# Editing a nanobody against an archaeal 8-oxo-dGTP diphosphatase

The surface covered by the binder ran from a proline-rich stretch near the target's N-terminus into a pocket with hydrophobic strand residues and several acidic side chains. The target was 8-oxo-dGTP diphosphatase from Candidatus Bathyarchaeota archaeon, and the binder was a 119-residue nanobody. All structures and binding changes were computed for each variant, not measured.

Target sequence: MPSTVPIPMITVAGGIIQKDDKILIAQRHRDDTHGLKWEFPGGTLKPDECGEDGVVREIMEELGIVVDVVCYYGSYTEPPLRILYYLLRYVSGEIRLTEHEQANWITKDELLDYDLLSGDLIIAQNLLSHPKNPLSR

Starting binder: QVKLQESGGGLVQPGGSLRLSCASSVPIKDLNVMGWYRQAPGKQRELVAGIDDYGFALYADSVKGRFTISRDDAKNTVFLQMNSLTTEDTAVYYCNAFRIKHKEPSQYWGQGTQVTVSS

Structure prediction before any mutation:
């Protein structure tokens, strides 16, 4: 098949949120697809919304916290889904859950102790395998 | 669970037209992408056309200009209008939907409807 699939792509942005030496992961609501699995939080971009703006917006909507974008980290693609992942820095705010069962600040080494979504698991494995992870300094 | 039911298949002569329908058990505005696939005997299933929840549509090159995918949110139905049919369009046609919730897709299939183009 050609590299272009004749089905519309849906772009999602996910956030790898850092606070000191910890990363935020959130547990999906029990009633959602793959309920109770864990994820880097994020959501679907609006039409014409760039990934950086979308991930900041989704984090505020879902968790109530302010974050800054550090950089684009990578992507996971499984048509019609494309997830863009960003490294984010926590700035301020208290976590207020609107979409998730719970959220935990964990160390990078704890990531694989959690039952992560498939795309997020790949990202977590990449975070652990790179000796110069920009988030761990 | 999302259930999809196709209808509208049948026997048609070359050059003829058919309109396929795919009825959904849930509002189609809640389904991010819907599409039509087809599978001819001895061949792999191939994507024919797709439409997102904003109405943006894409088509396989082999059907572009002849087929039109559309949606009717009030009827919870997606349609495939097939014009200028040839024997190469003979296949079982399947409706497909993706629901993306919080970055994870779920995929749903109909049971298929036969389209036969023959003189």
């Amino acid at each position: 098949m050609p590299s272009t699939v004749p089905i519309p792509m849906i772009t999602v942005a996910g956030g790898i949120i850092q606070k000191d030496d910890k990363i935020l992961i959130a547990q999906r609501h029990r009633d959602d697809t793959h309920g109770l699995k864990w994820e880097f939080p994020g959501g679907t971009l609006k039409p014409d919304e760039c990934g950086e703006d979308g991930v900041v917006r989704e984090i505020m909507e879902e968790l109530g916290i302010v974050v800054d974008v550090v950089c684009y980290y990578g992507s996971y693609t499984e048509p019609p889904l494309r997830i863009l992942y960003y490294l984010l820095r926590y700035v301020s705010g208290e976590i207020r859950l609107t979409e998730h069962e719970q959220a935990n600040w964990i160390t990078k080494d704890e990531l694989l102790d959690y039952d992560l979504l498939s795309g997020d698991l790949i990202i977590a494995q990449n975070l652990l395998s790179h000796p110069k992870n920009p988030l761990s300094r | 669970q999302v259930k999809l039911q196709e209808s509208g298949g049948g026997l048609v002569q070359p050059g003829g037209s058919l309109r396929l329908s795919c009825a959904s058990s849930v509002p189609i505005k809640d389904l991010n992408v819907m599409g039509w696939y087809r599978q001819a005997p001895g061949k792999q299933r191939e994507l024919v056309a797709g439409i997102d929840d904003y109405g943006f549509a894409l088509y396989a090159d082999s059907v572009k200009g002849r087929f039109t995918i559309s949606r009717d949110d009030a009827k919870n139905t997606v349609f495939l209008q097939m014009n200028s049919l040839t024997t190469e369009d003979t296949a079982v046609y399947y409706c497909n939907a993706f629901r993306i919730k919080h970055k994870e897709p779920s995929q749903y299939w109909g049971q298929g409807t036969q389209v036969t183009v023959s003189s």

Residues were numbered sequentially along each chain, without an antibody numbering scheme. In the starting design, which served as the first lead, CDR2 lay against target Pro6, Pro8 and Pro47, while CDR3 reached into the pocket.

## 1. D52N, L58V, F98Y and E104T

Binder Asp52 had touched target Pro8, and binder Leu58 both Pro6 and Pro8. In CDR3, Phe98 had met target Ile7 and Pro80, and Glu104 target His34 and Leu117. The mutant's predicted interaction lost strength against the current lead. It could not be placed reliably, so no contact explained the loss.

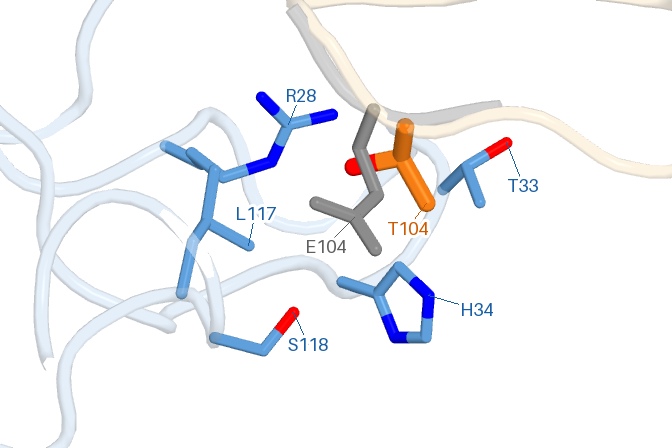
Binder E104T near target Arg28, Thr33, His34 and Leu117, with the old side chain gray, the new one orange and target residues blue. In every panel, a dashed line is a polar contact in that particular model; the text counts only contacts that most of the models share.

## 2. D52E and F98W

Both edits enlarged binder side chains: Asp52 beside target Pro8, and Phe98 against target Ile7 and Pro80. This mutant was predicted to associate less readily than the current lead. Its position was uncertain, leaving crowding as only a guess.

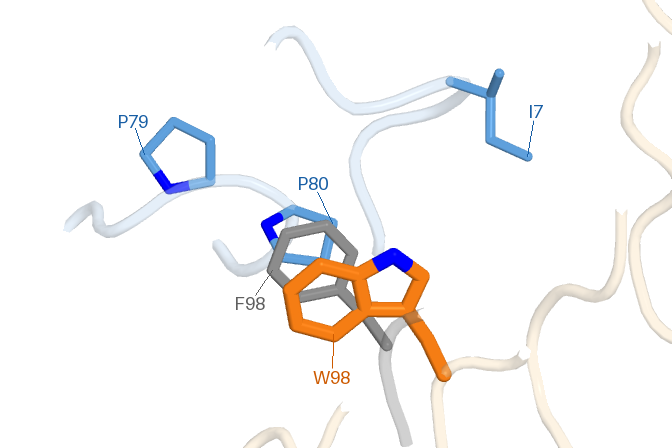
Binder F98W beside target Ile7, Pro79 and Pro80.

## 3. L58T and E104A

Binder Leu58 had rested on target Pro6 and Pro8, and binder Glu104 on target His34 and Leu117. Adding this pair was expected to make binding much tighter, and both edits were carried forward.

Binder Thr58 kept the Pro8 contact and hydrogen-bonded to the backbone of target Pro6, while Ala104 only grazed the target. Binder Ile100 gained target Thr44 and binder His102 gained target Glu62 and His100, although binder Lys103 lost its salt bridge to target Glu39. The new hydrogen bond may have helped, as may removing a negative charge near an acidic pocket, but neither edit was tested alone.

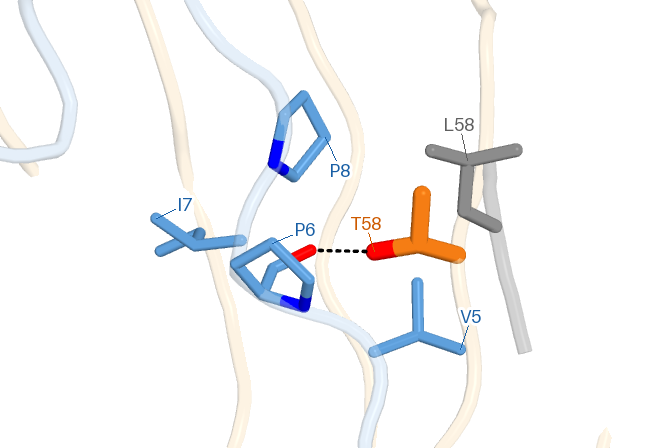
Binder L58T alongside target Val5, Pro6, Ile7 and Pro8.

## 4. I51L, D52P, T58A and S106A

Binder Ile51 had brushed target Pro8, on which binder Asp52 rested. Binder Thr58 and Ser106 had hydrogen-bonded to target Pro6 and Thr33, respectively. Binding was expected to decrease sharply relative to the current lead. No dependable complex emerged. Two hydroxyls were gone and proline may have distorted CDR2, but these effects could not be separated.

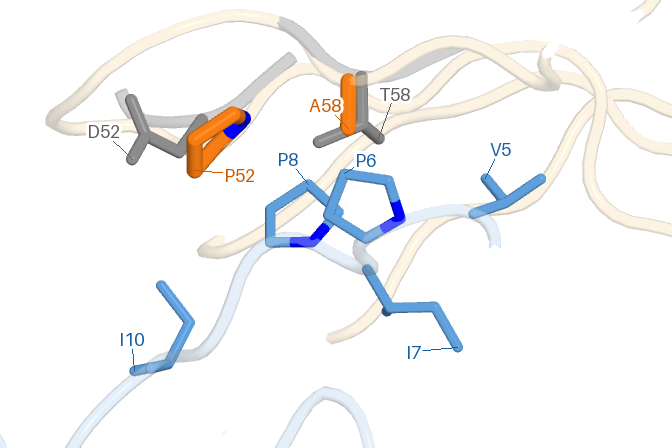
Binder T58A and D52P with target Val5 through Pro8 and Ile10.

## 5. Y54H and F98P

Binder Tyr54 had lain against target Pro47, and binder Phe98 against target Ile7 and Pro80. The mutant's modelled affinity was far lower than that of the current lead. Its contacts were unresolved, although proline at 98 would remove both an aromatic face and a backbone hydrogen-bond donor, possibly unsettling the base of CDR3.

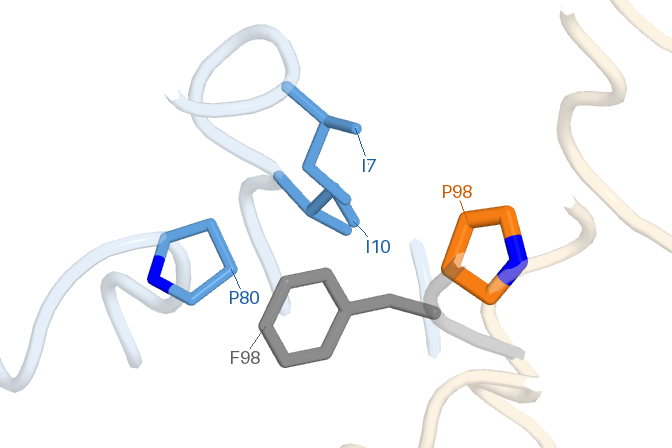
Binder F98P near target Ile7, Ile10 and Pro80.

## 6. I100L

Binder Ile100 had sat among target Ile10, Thr44 and Leu81. The computed interaction lost a great deal of strength against the current lead.

Binder Leu100 kept target Ile10 and Leu81 but lost Thr44. Nearby, binder His102 lost target His100, and binder Lys103 traded packing on target Gly14 and Phe40 for Glu39 and Leu117. Leucine and isoleucine are the same size, so the position of the branch probably mattered for seating the loop.

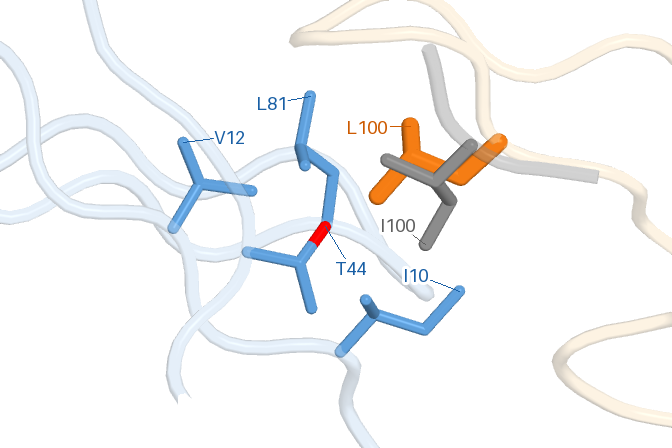
Binder I100L among target Ile10, Val12, Thr44 and Leu81.

## 7. D52L

Binder Asp52, in CDR2, had contacted target Pro8. Leucine here was predicted to make binding weaker than in the current lead.

It reached target Ile10 as well, and binder Lys103 regained its salt bridge to target Glu39. However, binder Val33, Leu47 and Phe56 lost contacts with target Ile7, Pro6 and Pro8, respectively. The bulkier side chain seemed to gain its contact at its neighbours' expense.

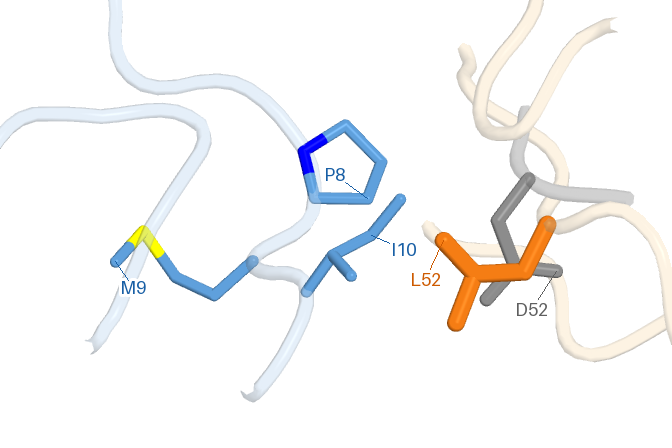
Binder D52L beside target Pro8, Met9 and Ile10.

## 8. Y54I, T58V, F98I and H102N

Binder Tyr54, Thr58 and Phe98 had covered the target's prolines and Ile7. Binder His102 had hydrogen-bonded to target Glu62 and touched target Glu99 and His100. Binding was expected to fall far below that of the current lead. With no trustworthy placement, the loss of three rings and the threonine hydroxyl offered only a tentative explanation.

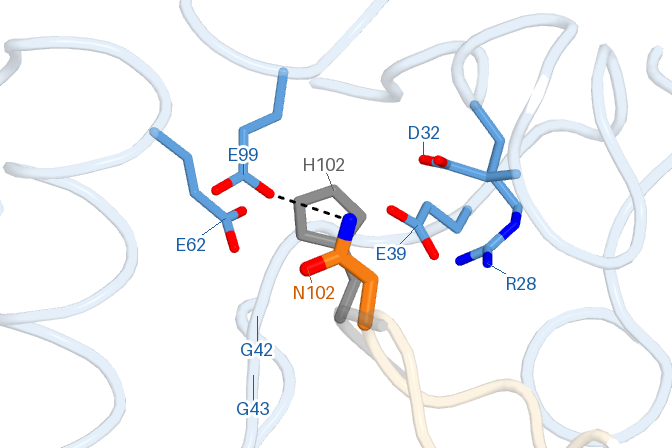
Binder H102N with target Arg28, Glu39, Glu62 and Glu99.

## 9. P105A

Binder Pro105, in CDR3, had leaned on target Leu81. The mutant's predicted affinity was higher than that of the current lead, and the edit was kept.

Alanine preserved that contact, and binder Val33 gained target Pro80. Removing the proline ring may have let CDR3 settle more comfortably, though the contacts changed too little to establish this.

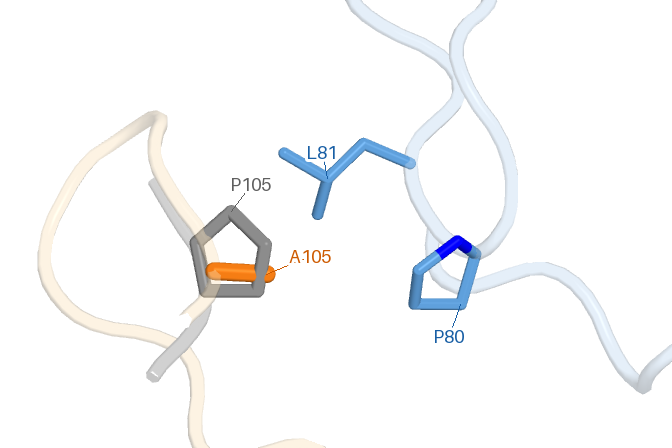
Binder P105A next to target Pro80 and Leu81.

## 10. D52W, Y54L, K101D and H102S

In CDR2, Asp52 had skimmed target Pro8 and Ile10, and Tyr54 had covered target Pro47. In CDR3, Lys101 had formed salt bridges with target Asp32 and Glu99, and His102 a hydrogen bond with target Glu62. The modelled interaction lost much of its strength against the current lead. No reliable geometry was obtained. Aspartate at 101 would plausibly repel the lysine's former partners, but any of the edits could have contributed.

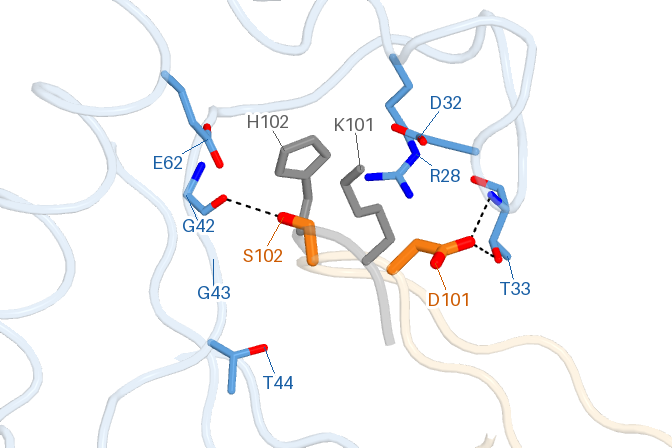
Binder H102S and K101D near target Arg28, Asp32, Thr33 and Glu62.

## 11. D52T

Binder Asp52 had made only light contact with target Pro8 and Ile10. The mutant was predicted to associate about as readily as the current lead, so aspartate stayed. Threonine packed more closely on both target residues, suggesting that neither this extra contact nor the negative charge was decisive.

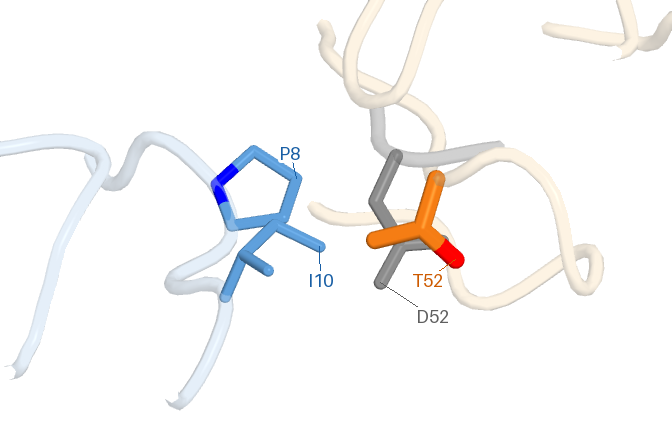
Binder D52T beside target Pro8 and Ile10.

## 12. Y54F, F98Y, K103L and S106A

Binder Lys103 had occupied the pocket, with a salt bridge to target Asp120 and a hydrogen bond to the backbone of target Phe40. Binder Tyr54 had touched target Pro47, binder Phe98 target Ile7 and Pro80, and binder Ser106 had hydrogen-bonded to target Thr33. Together the edits were expected to make binding tighter, and all four entered the current lead.

Binder Leu103 gave up lysine's polar bonds but kept its packing on target Val12, Gly14, Phe40, Gly42 and Ile83. Both aromatic positions kept their partners, and binder Ala106 still touched target Thr33. Binder His102 gained target Glu39 and a hydrogen bond to the backbone of target Gly42. Leucine may have filled this largely nonpolar space without the cost of burying a charge, although its contribution was not isolated.

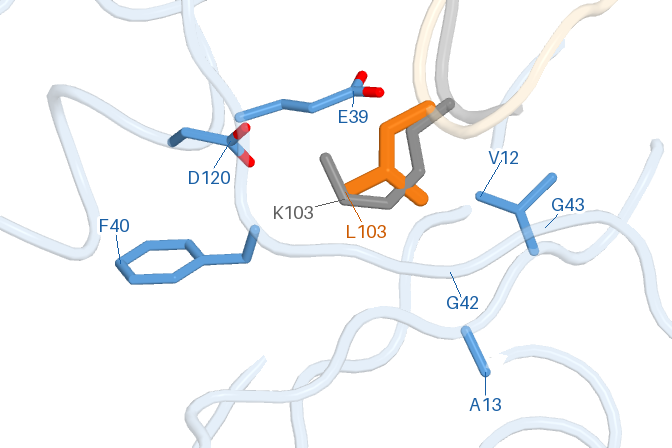
Binder K103L among target Val12, Glu39, Phe40, Gly42 and Asp120.

## 13. L103W

Binder Leu103 had nestled against target Val12, Gly14, Phe40, Gly42 and Ile83. With tryptophan there, binding was expected to decrease greatly relative to the current lead.

The indole reached target Glu39, Pro41 and Leu117 but lost Gly14. Binder Ile100 lost target Thr44, while binder His102 lost target His100 and its hydrogen bond to target Glu99. The large ring probably displaced the surrounding loop, echoing some of the losses seen with I100L.

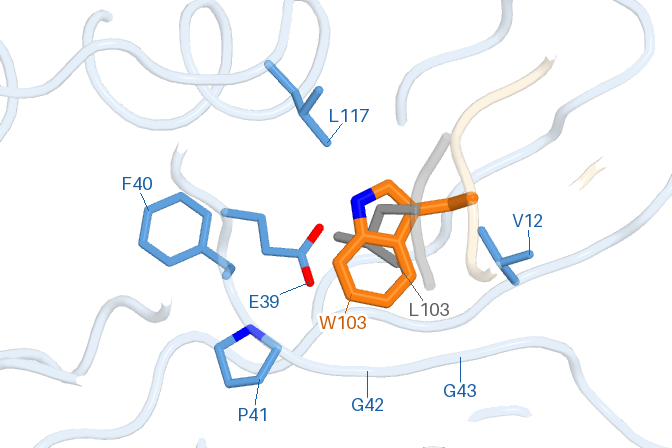
Binder L103W with target Val12, Glu39, Phe40, Pro41 and Leu117.

## 14. I100W and A104E

Binder Ile100 had fitted among target Ile10, Thr44 and Leu81, and binder Ala104 against target Leu117. Computed affinity was far lower than that of the current lead. The binding arrangement remained unresolved. Tryptophan may have overfilled a shape-sensitive site, and glutamate restored a charge removed in mutant 3.

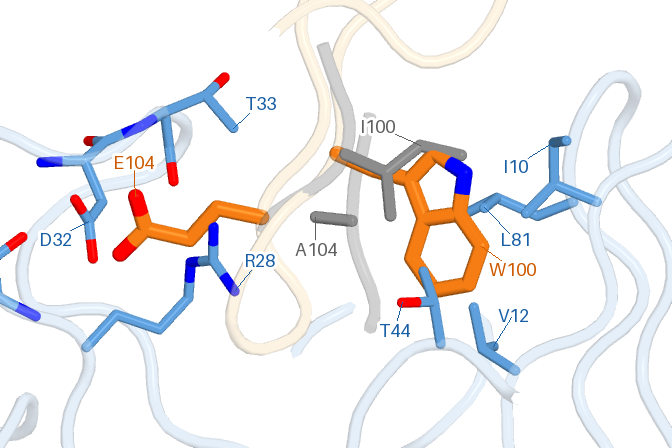
Binder I100W and A104E, overlaid on the earlier design's pose, near target Ile10, Arg28, Asp32, Thr44 and Leu81.

## 15. N32Q

Binder Asn32, in CDR1, had just reached target Ile10 and Thr44. The predicted interaction kept roughly the strength of the current lead, and the edit was not adopted. The longer glutamine packed against target Ile10 while binder Val33 lost target Pro8, perhaps an even exchange.

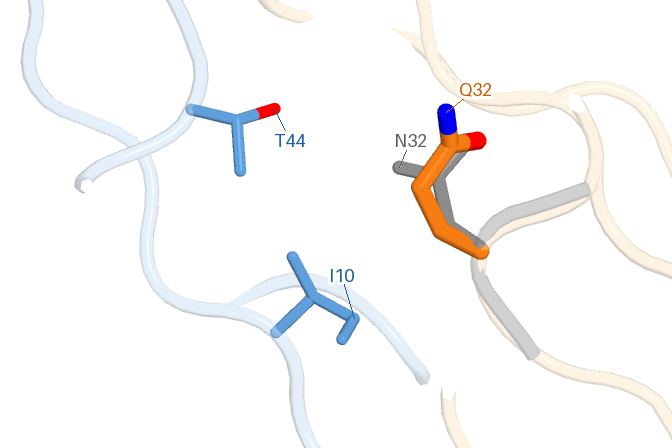
Binder N32Q near target Ile10 and Thr44.

## 16. F54W, T58A, Y98F and I100V

In CDR2, Phe54 had touched target Pro47, and Thr58 had hydrogen-bonded to target Pro6. In CDR3, Tyr98 had met target Ile7 and Pro80, and Ile100 target Ile10, Thr44 and Leu81. The mutant was predicted to associate less readily than the current lead.

Binder Trp54 and Val100 kept their partners, and binder Ala60 gained target Val5. However, binder Ala58 could not form the hydrogen bond, and binder Phe98 no longer reached target Ile7. Either loss might have contributed.

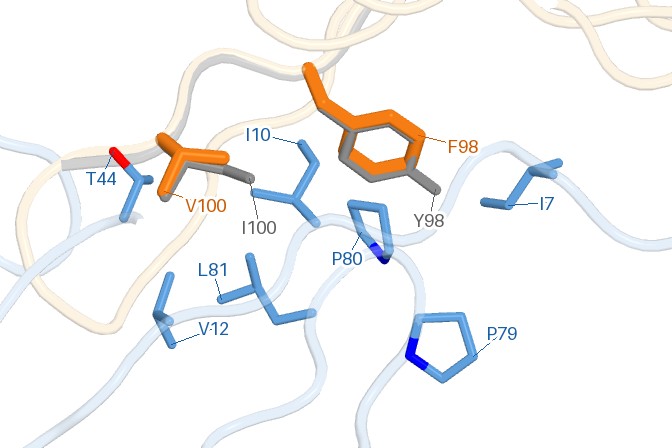
Binder I100V and Y98F with target Ile7, Ile10, Thr44, Pro80 and Leu81.

## The final design and what the target favored

Mutant 12 was the best design overall, with predicted binding far stronger than at the start. It carried Y54F, L58T, F98Y, K103L, E104A, P105A and S106A.

Final binder: QVKLQESGGGLVQPGGSLRLSCASSVPIKDLNVMGWYRQAPGKQRELVAGIDDFGFATYADSVKGRFTISRDDAKNTVFLQMNSLTTEDTAVYYCNAYRIKHLAAAQYWGQGTQVTVSS

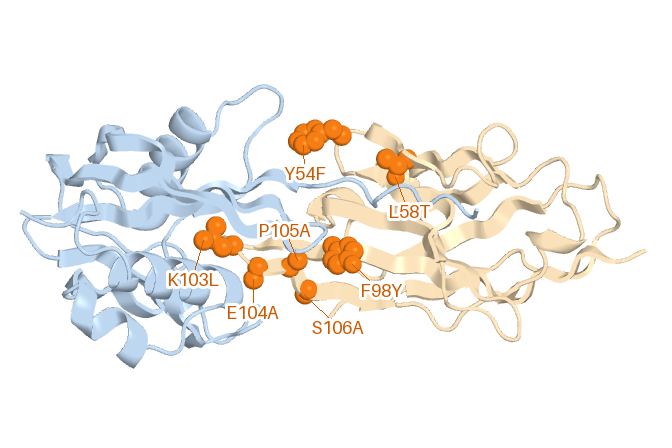
The whole final complex, with the target pale blue, the binder pale orange and side chains that differ from the start as orange spheres.

Along the target's N-terminal stretch, the predictions favored threonine at binder 58, able to hydrogen-bond to exposed backbone, amid hydrophobic packing from binder Val33, Leu47 and Phe56. Every lead had phenylalanine or tyrosine at binder 54 and 98, facing target Pro47 and Pro80. The preferences at 54, 58 and 98 rested on combined edits. Single edits at binder 52 favored compact aspartate or threonine over leucine.

In and around the pocket, the predictions favored a CDR3 with isoleucine at 100, Lys101 and His102 facing the target's acidic residues, a medium-sized hydrophobic side chain at 103, and alanines at 104 to 106. Of those alanines, only Ala105 was shown to help predicted binding on its own.

The clearest things to avoid were leucine at binder 100 and tryptophan at 103, each of which alone greatly weakened predicted binding. Combined edits also argued, less directly, against acidic residues at binder 101 or 104 and proline at 52 or 98. Overall, the predictions favored side chains that fitted without costing their neighbours contacts.